A leucine set among alanines on one helix was the most distinctive residue of the site studied here, on a TfoX N-terminal domain-containing protein from Alphaproteobacteria. The binder was a nanobody. All structures and binding effects were model predictions, and experiments might show something different.

Target sequence: MDDAAIQDLFEGIGQVRTRRMFSGCGVFVGDACFALALRGELYLKVDAASEALFRAAGSTPFTYSRQGREVSLAFWRLPDEALDEPDAAARWGRIALDAARRAKAAKHKPARRPAGRVSAGRASRR

Starting nanobody: QVQLVESGGGVVQPGRSLRLSCAASGSIFSILLMGWYRQAPGKQRELVASILSLGGKTNYADSVKGRFTISRDNSKNTMYLQMNSLKPEDTAVYYCYAYAEVRVRPGGYKANQYWGQGTQVTVSS

Modelled complex:
């Protein structure tokens, strides 16, 4: 997927930037990488807060093999509906951007991983 | 902020029905996903049912398909879980869940997950 197509898809978010990365291409707003273009597909940043939403939409994480182990990234396949409608693409992109910003903020504190299991009980930290 | 308040839990005999309600309130811009999770003693919390705002897609745990129905009242930011033909294995604390966008200052919104406090459902003879 080329840079023009990525910008067109996420037009509703505003200006995004792409940057070549070893495995493909990262998609940024400011310094927040909210999407990856890998193997001709687009993957959105997901964290514990948004995982249930992506799962409900039928999305799955990007997964690859490393030293015989399966490794999953915190980037999940763009839901199919986002490819057909610009408003949907912008909405999913904003969700991913929020997750990317939460992940950056978490680097100044211990990582919070209320797993996609949503088994963490109360959202009690507030 | 978003508050989720469950109601409708209780103690019932097997084969009976209950209807759970979850009212969402606060500075809500939109609700993207609502659902019910449950947690039985000594078990992990599990998804029971969810309803996605985009397209209205519903998902159910296999153990409740055909017995439970999730629905929304769009005008009230309220969702329901109709639980028919209840079994002892349905005994759990049921939690309302939402992924929602809230308005924040300045001039934007953020999306996050929110949980209710839970309501006990007990199915016993």
């Amino acid at each position: 997927m080329d840079d023009a197509a990525i910008q067109d898809l996420f037009e509703g978010i505003g200006q995004v930037r792409t940057r070549r990365m070893f495995s493909g291409c990262g998609v940024f707003v400011g310094d927040a990488c909210f999407a990856l273009a890998l193997r001709g597909e687009l993957y959105l940043k997901v964290d514990a807060a948004s995982e249930a939403l992506f799962r409900a939409a039928g999305s799955t994480p990007f997964t690859y093999s490393r030293q015989g182990r399966e490794v999953s990234l915190a980037f999940w396949r763009l839901p199919d509906e986002a490819l057909d409608e610009p408003d949907a693409a912008a909405r999913w992109g904003r969700i991913a951007l929020d997750a990317a910003r939460r992940a950056k903020a978490a680097k100044h504190k211990p990582a919070r991983r209320p797993a996609g299991r949503v088994s963490a009980g109360r959202a009690s930290r507030r | 902020q978003v508050q989720l308040v469950e109601s409708g839990g209780g103690v019932v005999q097997p084969g009976r029905s209950l209807r759970l309600s979850c009212a969402a309130s606060g500075s809500i811009f939109s609700i993207l996903l609502m659902g019910w999770y449950r947690q039985a003693p000594g078990k992990q919390r599990e998804l029971v049912a969810s309803i996605l705002s985009l397209g209205g897609k519903t998902n159910y745990a296999d153990s409740v398909k055909g017995r439970f129905t999730i629905s929304r009242d769009n005008s009230k930011n309220t969702m329901y879980l109709q639980m028919n033909s209840l079994k002892p294995e349905d005994t759990a604390v049921y939690y309302c869940y939402a992924y929602a966008e809230v308005r924040v200052r300045p001039g934007g919104y953020k999306a996050n997950q929110y949980w209710g406090q839970g309501t006990q459902v007990t199915v016993s003879s």

Residues were numbered sequentially along each chain, not by an antibody scheme. Every mutation was in the binder. Each variant was made from, and compared with, the best design so far, called the reference. The starting design had no reliable pose on the target.

Bottom line on Gln113→Phe: poorer predicted binding. This CDR3 mutation traded a polar amide for an aromatic ring, but neither version docked convincingly, so no contact could explain the drop.

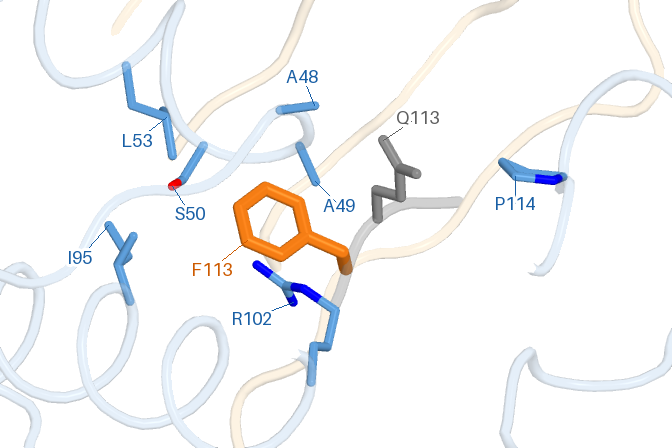
Gln113→Phe with target Ala49, Ser50, Leu53 and Ile95, showing the old side chain in gray, the new one in orange and target residues in blue. Throughout, dashed lines are the polar contacts of just the one model drawn; the text goes by what most predictions agree on, which may be fewer bonds.

By the model's reckoning, the Ser50→Val/Tyr99→Asp variant was a weaker binder than the reference. It removed a hydroxyl from CDR2 and replaced a CDR3 ring with a negative charge. The pose stayed uncertain, and the two effects could not be separated.

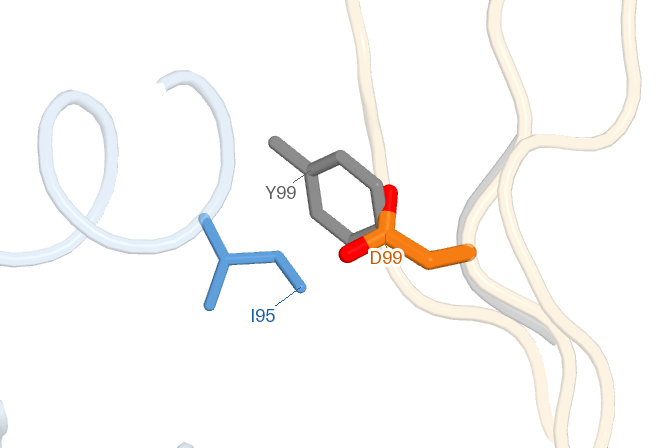
Tyr99→Asp with target Ile95.

Leu52→Phe/Tyr97→Ser came next, and the predicted outcome was a loss of affinity. CDR2 gained a ring while CDR3 lost one, with no dependable placement before or after to show which mattered.

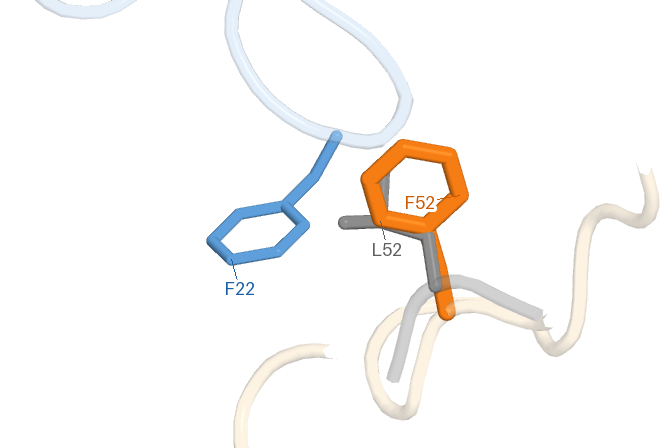
Leu52→Phe with target Phe22.

The thing to know about Tyr97→Arg was that it weakened the modelled interaction. A long, positively charged side chain apparently substituted poorly for this CDR3 ring, though the unsettled pose left the reason open.

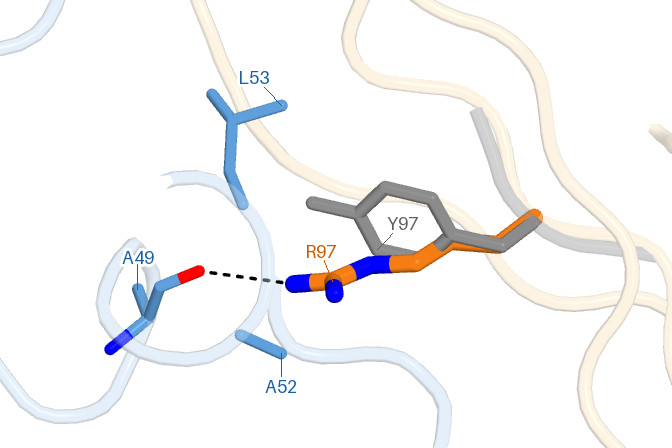
Tyr97→Arg with target Ala49, Ala52 and Leu53.

As for the Leu33→Glu/Gln113→Thr variant, it was predicted to bind the target worse. A hydrophobic CDR1 residue became acidic and a polar CDR3 residue became shorter, again without a trustworthy interface to interpret.

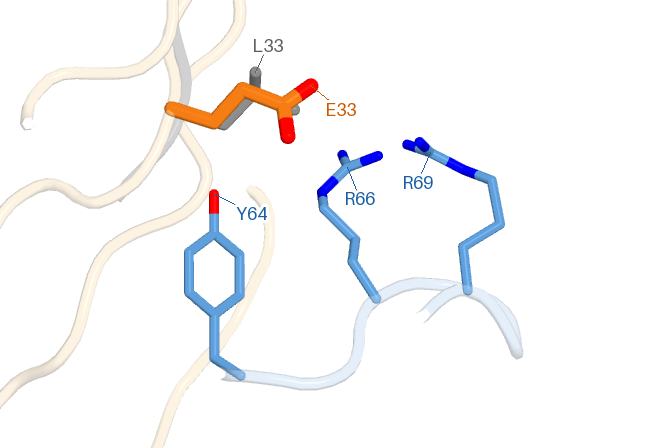
Leu33→Glu with target Tyr64, Arg66 and Arg69.

Against the target, the Tyr99→Lys variant performed worse than the reference in the model. Its pose was also unresolved. Both variants carrying a charge at this CDR3 position had now fared poorly, hinting at a preference for a neutral side chain.

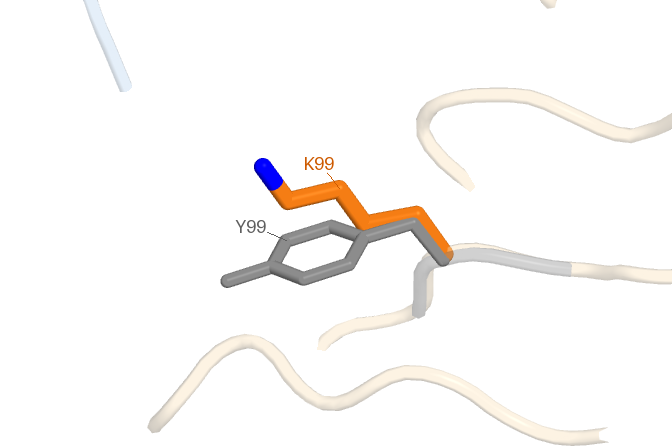
Tyr99→Lys, with no target residue near enough to draw.

Bottom line on Leu54→Gly: predicted binding was essentially unaffected. The CDR2 glycine made no consistent contact with the target, and the leucine seemed to have contributed little. The starting design remained the reference.

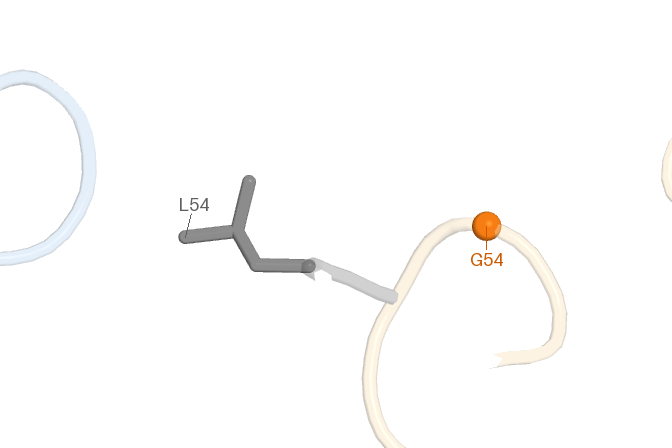
Leu54→Gly, with no target residue near enough to draw.

By the model's reckoning, the Tyr109→Phe/Asn112→Leu variant bound more weakly than the reference. Both mutations made CDR3 more hydrophobic, but the binder still found no definite seat, and the loss went unexplained.

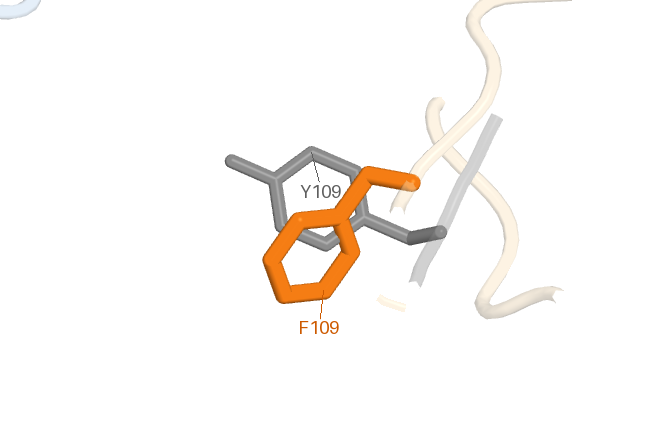
Tyr109→Phe, with no target residue near enough to draw.

For Ala111→Tyr/Asn112→Asp, the predicted outcome was a large gain of affinity. The binder now had a defined pose. In CDR3, Tyr111 lay against target Arg94, Ile95 and Asp98, and its backbone hydrogen-bonded to target Asp98 and Arg102. A ring can cover an isoleucine and the hydrocarbon stem of an arginine in a way that a methyl group cannot. Asp112 had no lasting contact, which made the tyrosine the likelier cause, although neither mutation was tested alone. This variant became the reference.

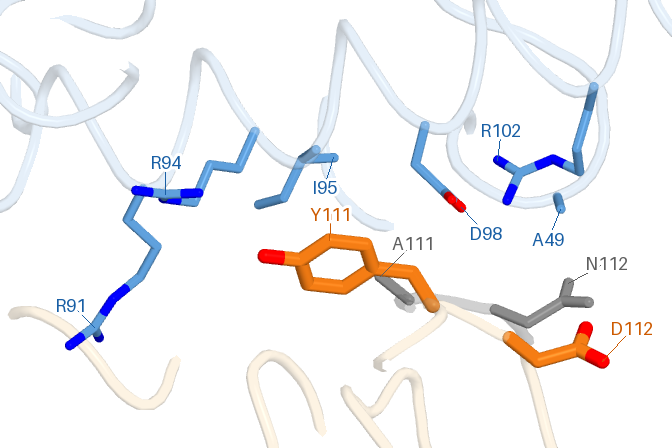
Ala111→Tyr/Asn112→Asp with target Arg94, Ile95, Asp98 and Arg102.

The thing to know about Ser53→Tyr/Lys57→Met was that it weakened the predicted interaction. Binder position 53, in CDR2, stayed clear of the target with either side chain. Lys57 had brushed target Ala56, Ala57 and Gly58, whereas methionine grazed only Ala56. The pose shifted, and binder Asn59 lost its hydrogen bond to the backbone of target Ala56, a plausible source of the loss.

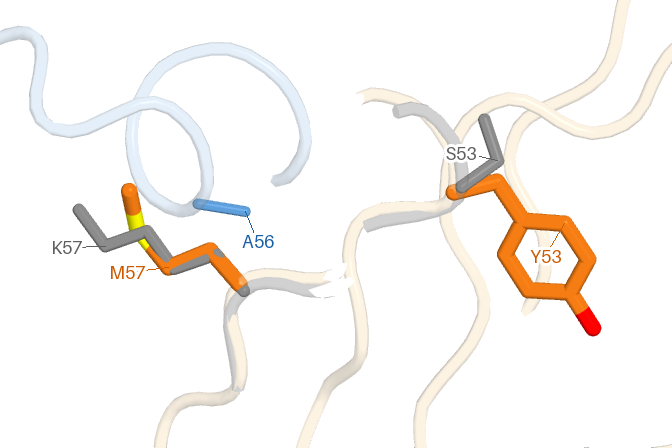
Ser53→Tyr/Lys57→Met with target Ala56.

As for the Tyr99→Phe variant, it was predicted to bind far better. The tyrosine had rested on target Ala49, Ser50 and Leu53. Phenylalanine kept all three and reached target Ile95 as well, while binder Tyr111 gave up its packing on target Asp98. Removing the hydroxyl probably let the ring settle into this largely nonpolar patch without burying a polar group, a reading that also fitted the earlier aspartate and lysine results. The mutation was carried forward.

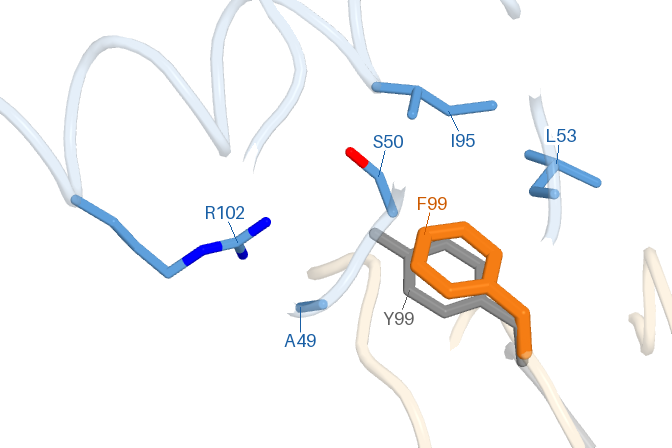
Tyr99→Phe with target Ala49, Ser50, Leu53 and Ile95.

Against the target, the Leu32→Gly/Tyr97→Ala variant performed far worse than the reference in the model. Leu32 in CDR1 had covered target Leu53 and Ile95, and Tyr97 had leaned on target Ala52. With both side chains cut back, the binder no longer docked reliably. Lost hydrophobic packing was the likely reason, though each position's share was unknown.

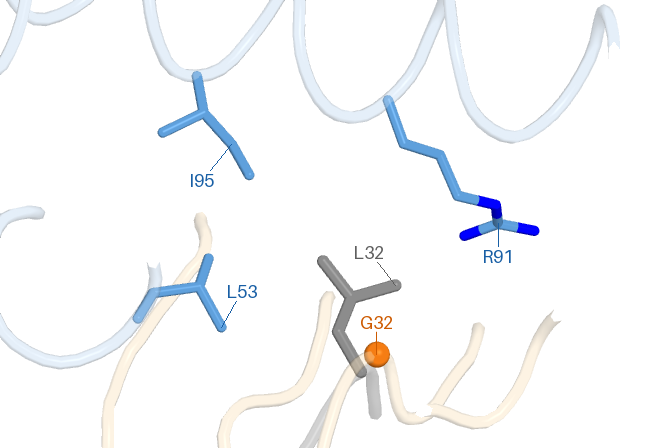
Leu32→Gly with target Leu53, Arg91 and Ile95.

Bottom line on Tyr111→Phe: about the same predicted binding. Phenylalanine preserved the packing on target Arg94 and Ile95 and the backbone hydrogen bonds to target Asp98 and Arg102. The ring and main chain thus seemed to matter more than the hydroxyl. The reference kept its tyrosine.

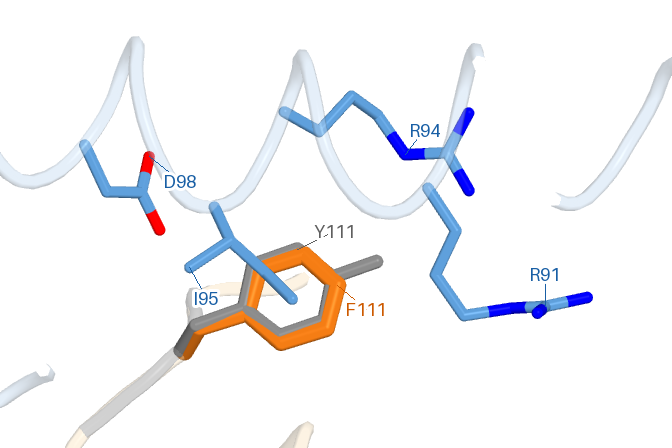
Tyr111→Phe with target Arg91, Arg94, Ile95 and Asp98.

By the model's reckoning, the Leu52→Pro variant was a weaker binder than the reference. The CDR2 leucine had sat on target Ala56 and Ala57, but proline held no stable contact. The binder moved, and its Asn59 lost the hydrogen bond to the target Ala56 backbone, although its Tyr111 picked up target Arg91. Proline's short reach and constrained backbone probably loosened this edge of the interface.

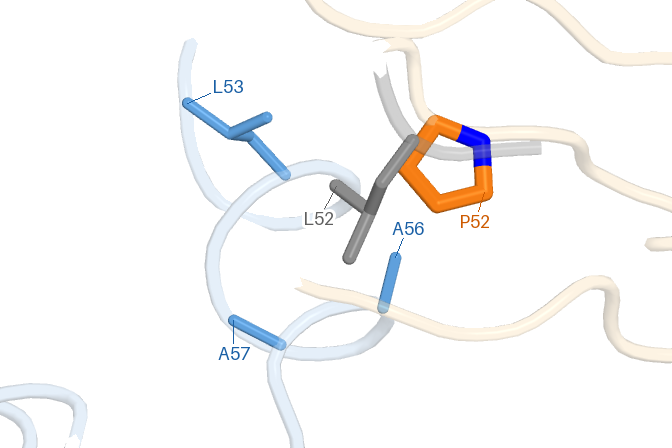
Leu52→Pro with target Leu53, Ala56 and Ala57.

For Phe99→Leu/Gln113→Arg, the predicted outcome was a large loss of affinity. Phe99 had spanned target Ala49, Ser50, Leu53 and Ile95, with Gln113 also against Ala49, and the variant had no dependable pose. Leucine may have been too small to replace the ring, or arginine may have been unwelcome near the positively charged target Arg102. The pair did not distinguish these explanations.

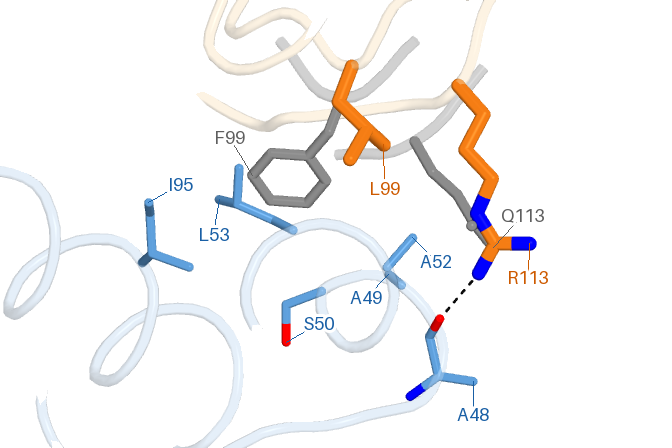
Phe99→Leu/Gln113→Arg with target Ala49, Ser50, Leu53 and Ile95.

The thing to know about Leu32→Gln/Lys110→Val was that it strengthened the modelled interaction. Gln32 stayed on target Leu53 but gave up the leucine's contact with target Ile95. In CDR3, Lys110 had only skimmed target Asp98, and valine lightly touched both Asp98 and Arg102. Binder Asp112 now formed a salt bridge with target Arg102. Removing the nearby lysine's positive charge may have encouraged that pairing, but neither mutation was isolated. This variant became the reference.

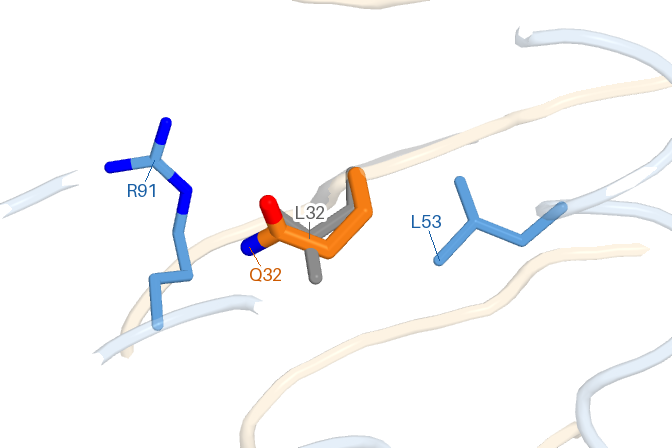
Leu32→Gln with target Leu53 and Arg91.

As for the Val110→Gly/Asp112→Ala variant, it was predicted to bind worse. Glycine kept only a faint contact with target Asp98. Alanine lost the aspartate's packing and salt bridge with target Arg102 and merely grazed target Ala123. Binder Tyr97 also lost its hydrogen bond to the target Ala49 backbone, and binder Tyr111 slipped off target Arg94. New packing by binder Leu52, Leu54 and Tyr111, on target Ala57, Arg91 and Asp98 respectively, did not compensate. The missing charge pair was a likely cause, perhaps along with a more flexible loop.

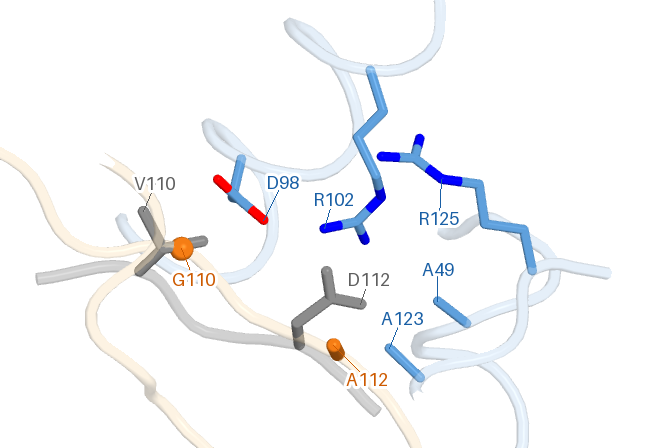
Val110→Gly/Asp112→Ala with target Asp98, Arg102 and Ala123.

The best design overall carried Leu32→Gln/Tyr99→Phe/Lys110→Val/Ala111→Tyr/Asn112→Asp. It was predicted to bind far better than the start, with a confidently modelled interface.

Final nanobody: QVQLVESGGGVVQPGRSLRLSCAASGSIFSIQLMGWYRQAPGKQRELVASILSLGGKTNYADSVKGRFTISRDNSKNTMYLQMNSLKPEDTAVYYCYAFAEVRVRPGGYVYDQYWGQGTQVTVSS

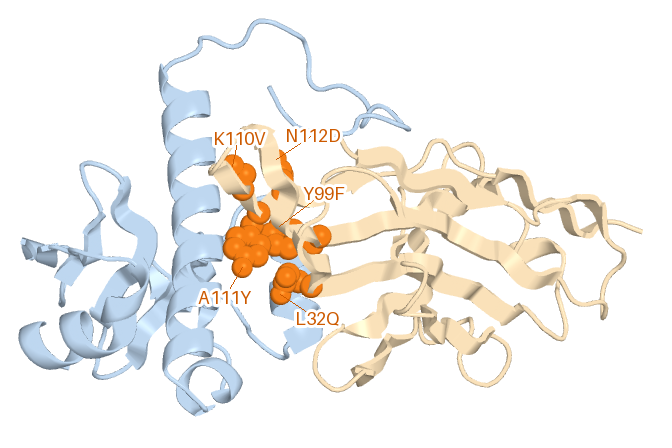
The final complex, with the target in pale blue, the binder in pale orange and side chains that differ from the start as orange spheres.

The predictions favored a binder that covered the nonpolar surface around target Leu53 and Ile95 and met the neighboring arginines with acidic side chains. Binder position 99 did best with phenylalanine, which bridged those two hydrophobic residues. Position 111 suited either tyrosine or phenylalanine, with the ring on target Arg94 and Ile95 and the backbone bonded to target Asp98 and Arg102. Binder Asp112 paired with target Arg102, and binder Glu101, which was never varied, paired with target Arg94.

Along the alanine-rich stretch of the target, the favored design kept binder Leu33 on Ala52, Leu53 and Ala56, and binder Leu52 on Ala56. Binder Tyr97 packed on target Ala52 and hydrogen-bonded to the backbone of target Ala49, which binder Gln113 also touched. Binder position 32 accepted leucine or glutamine against target Leu53.

The predictions argued against a charge or hydroxyl at binder position 99, arginine at 97 and proline at 52. They also disfavored three paired changes: shrinking 32 and 97, putting leucine at 99 with arginine at 113, and trimming 110 while removing the acid at 112.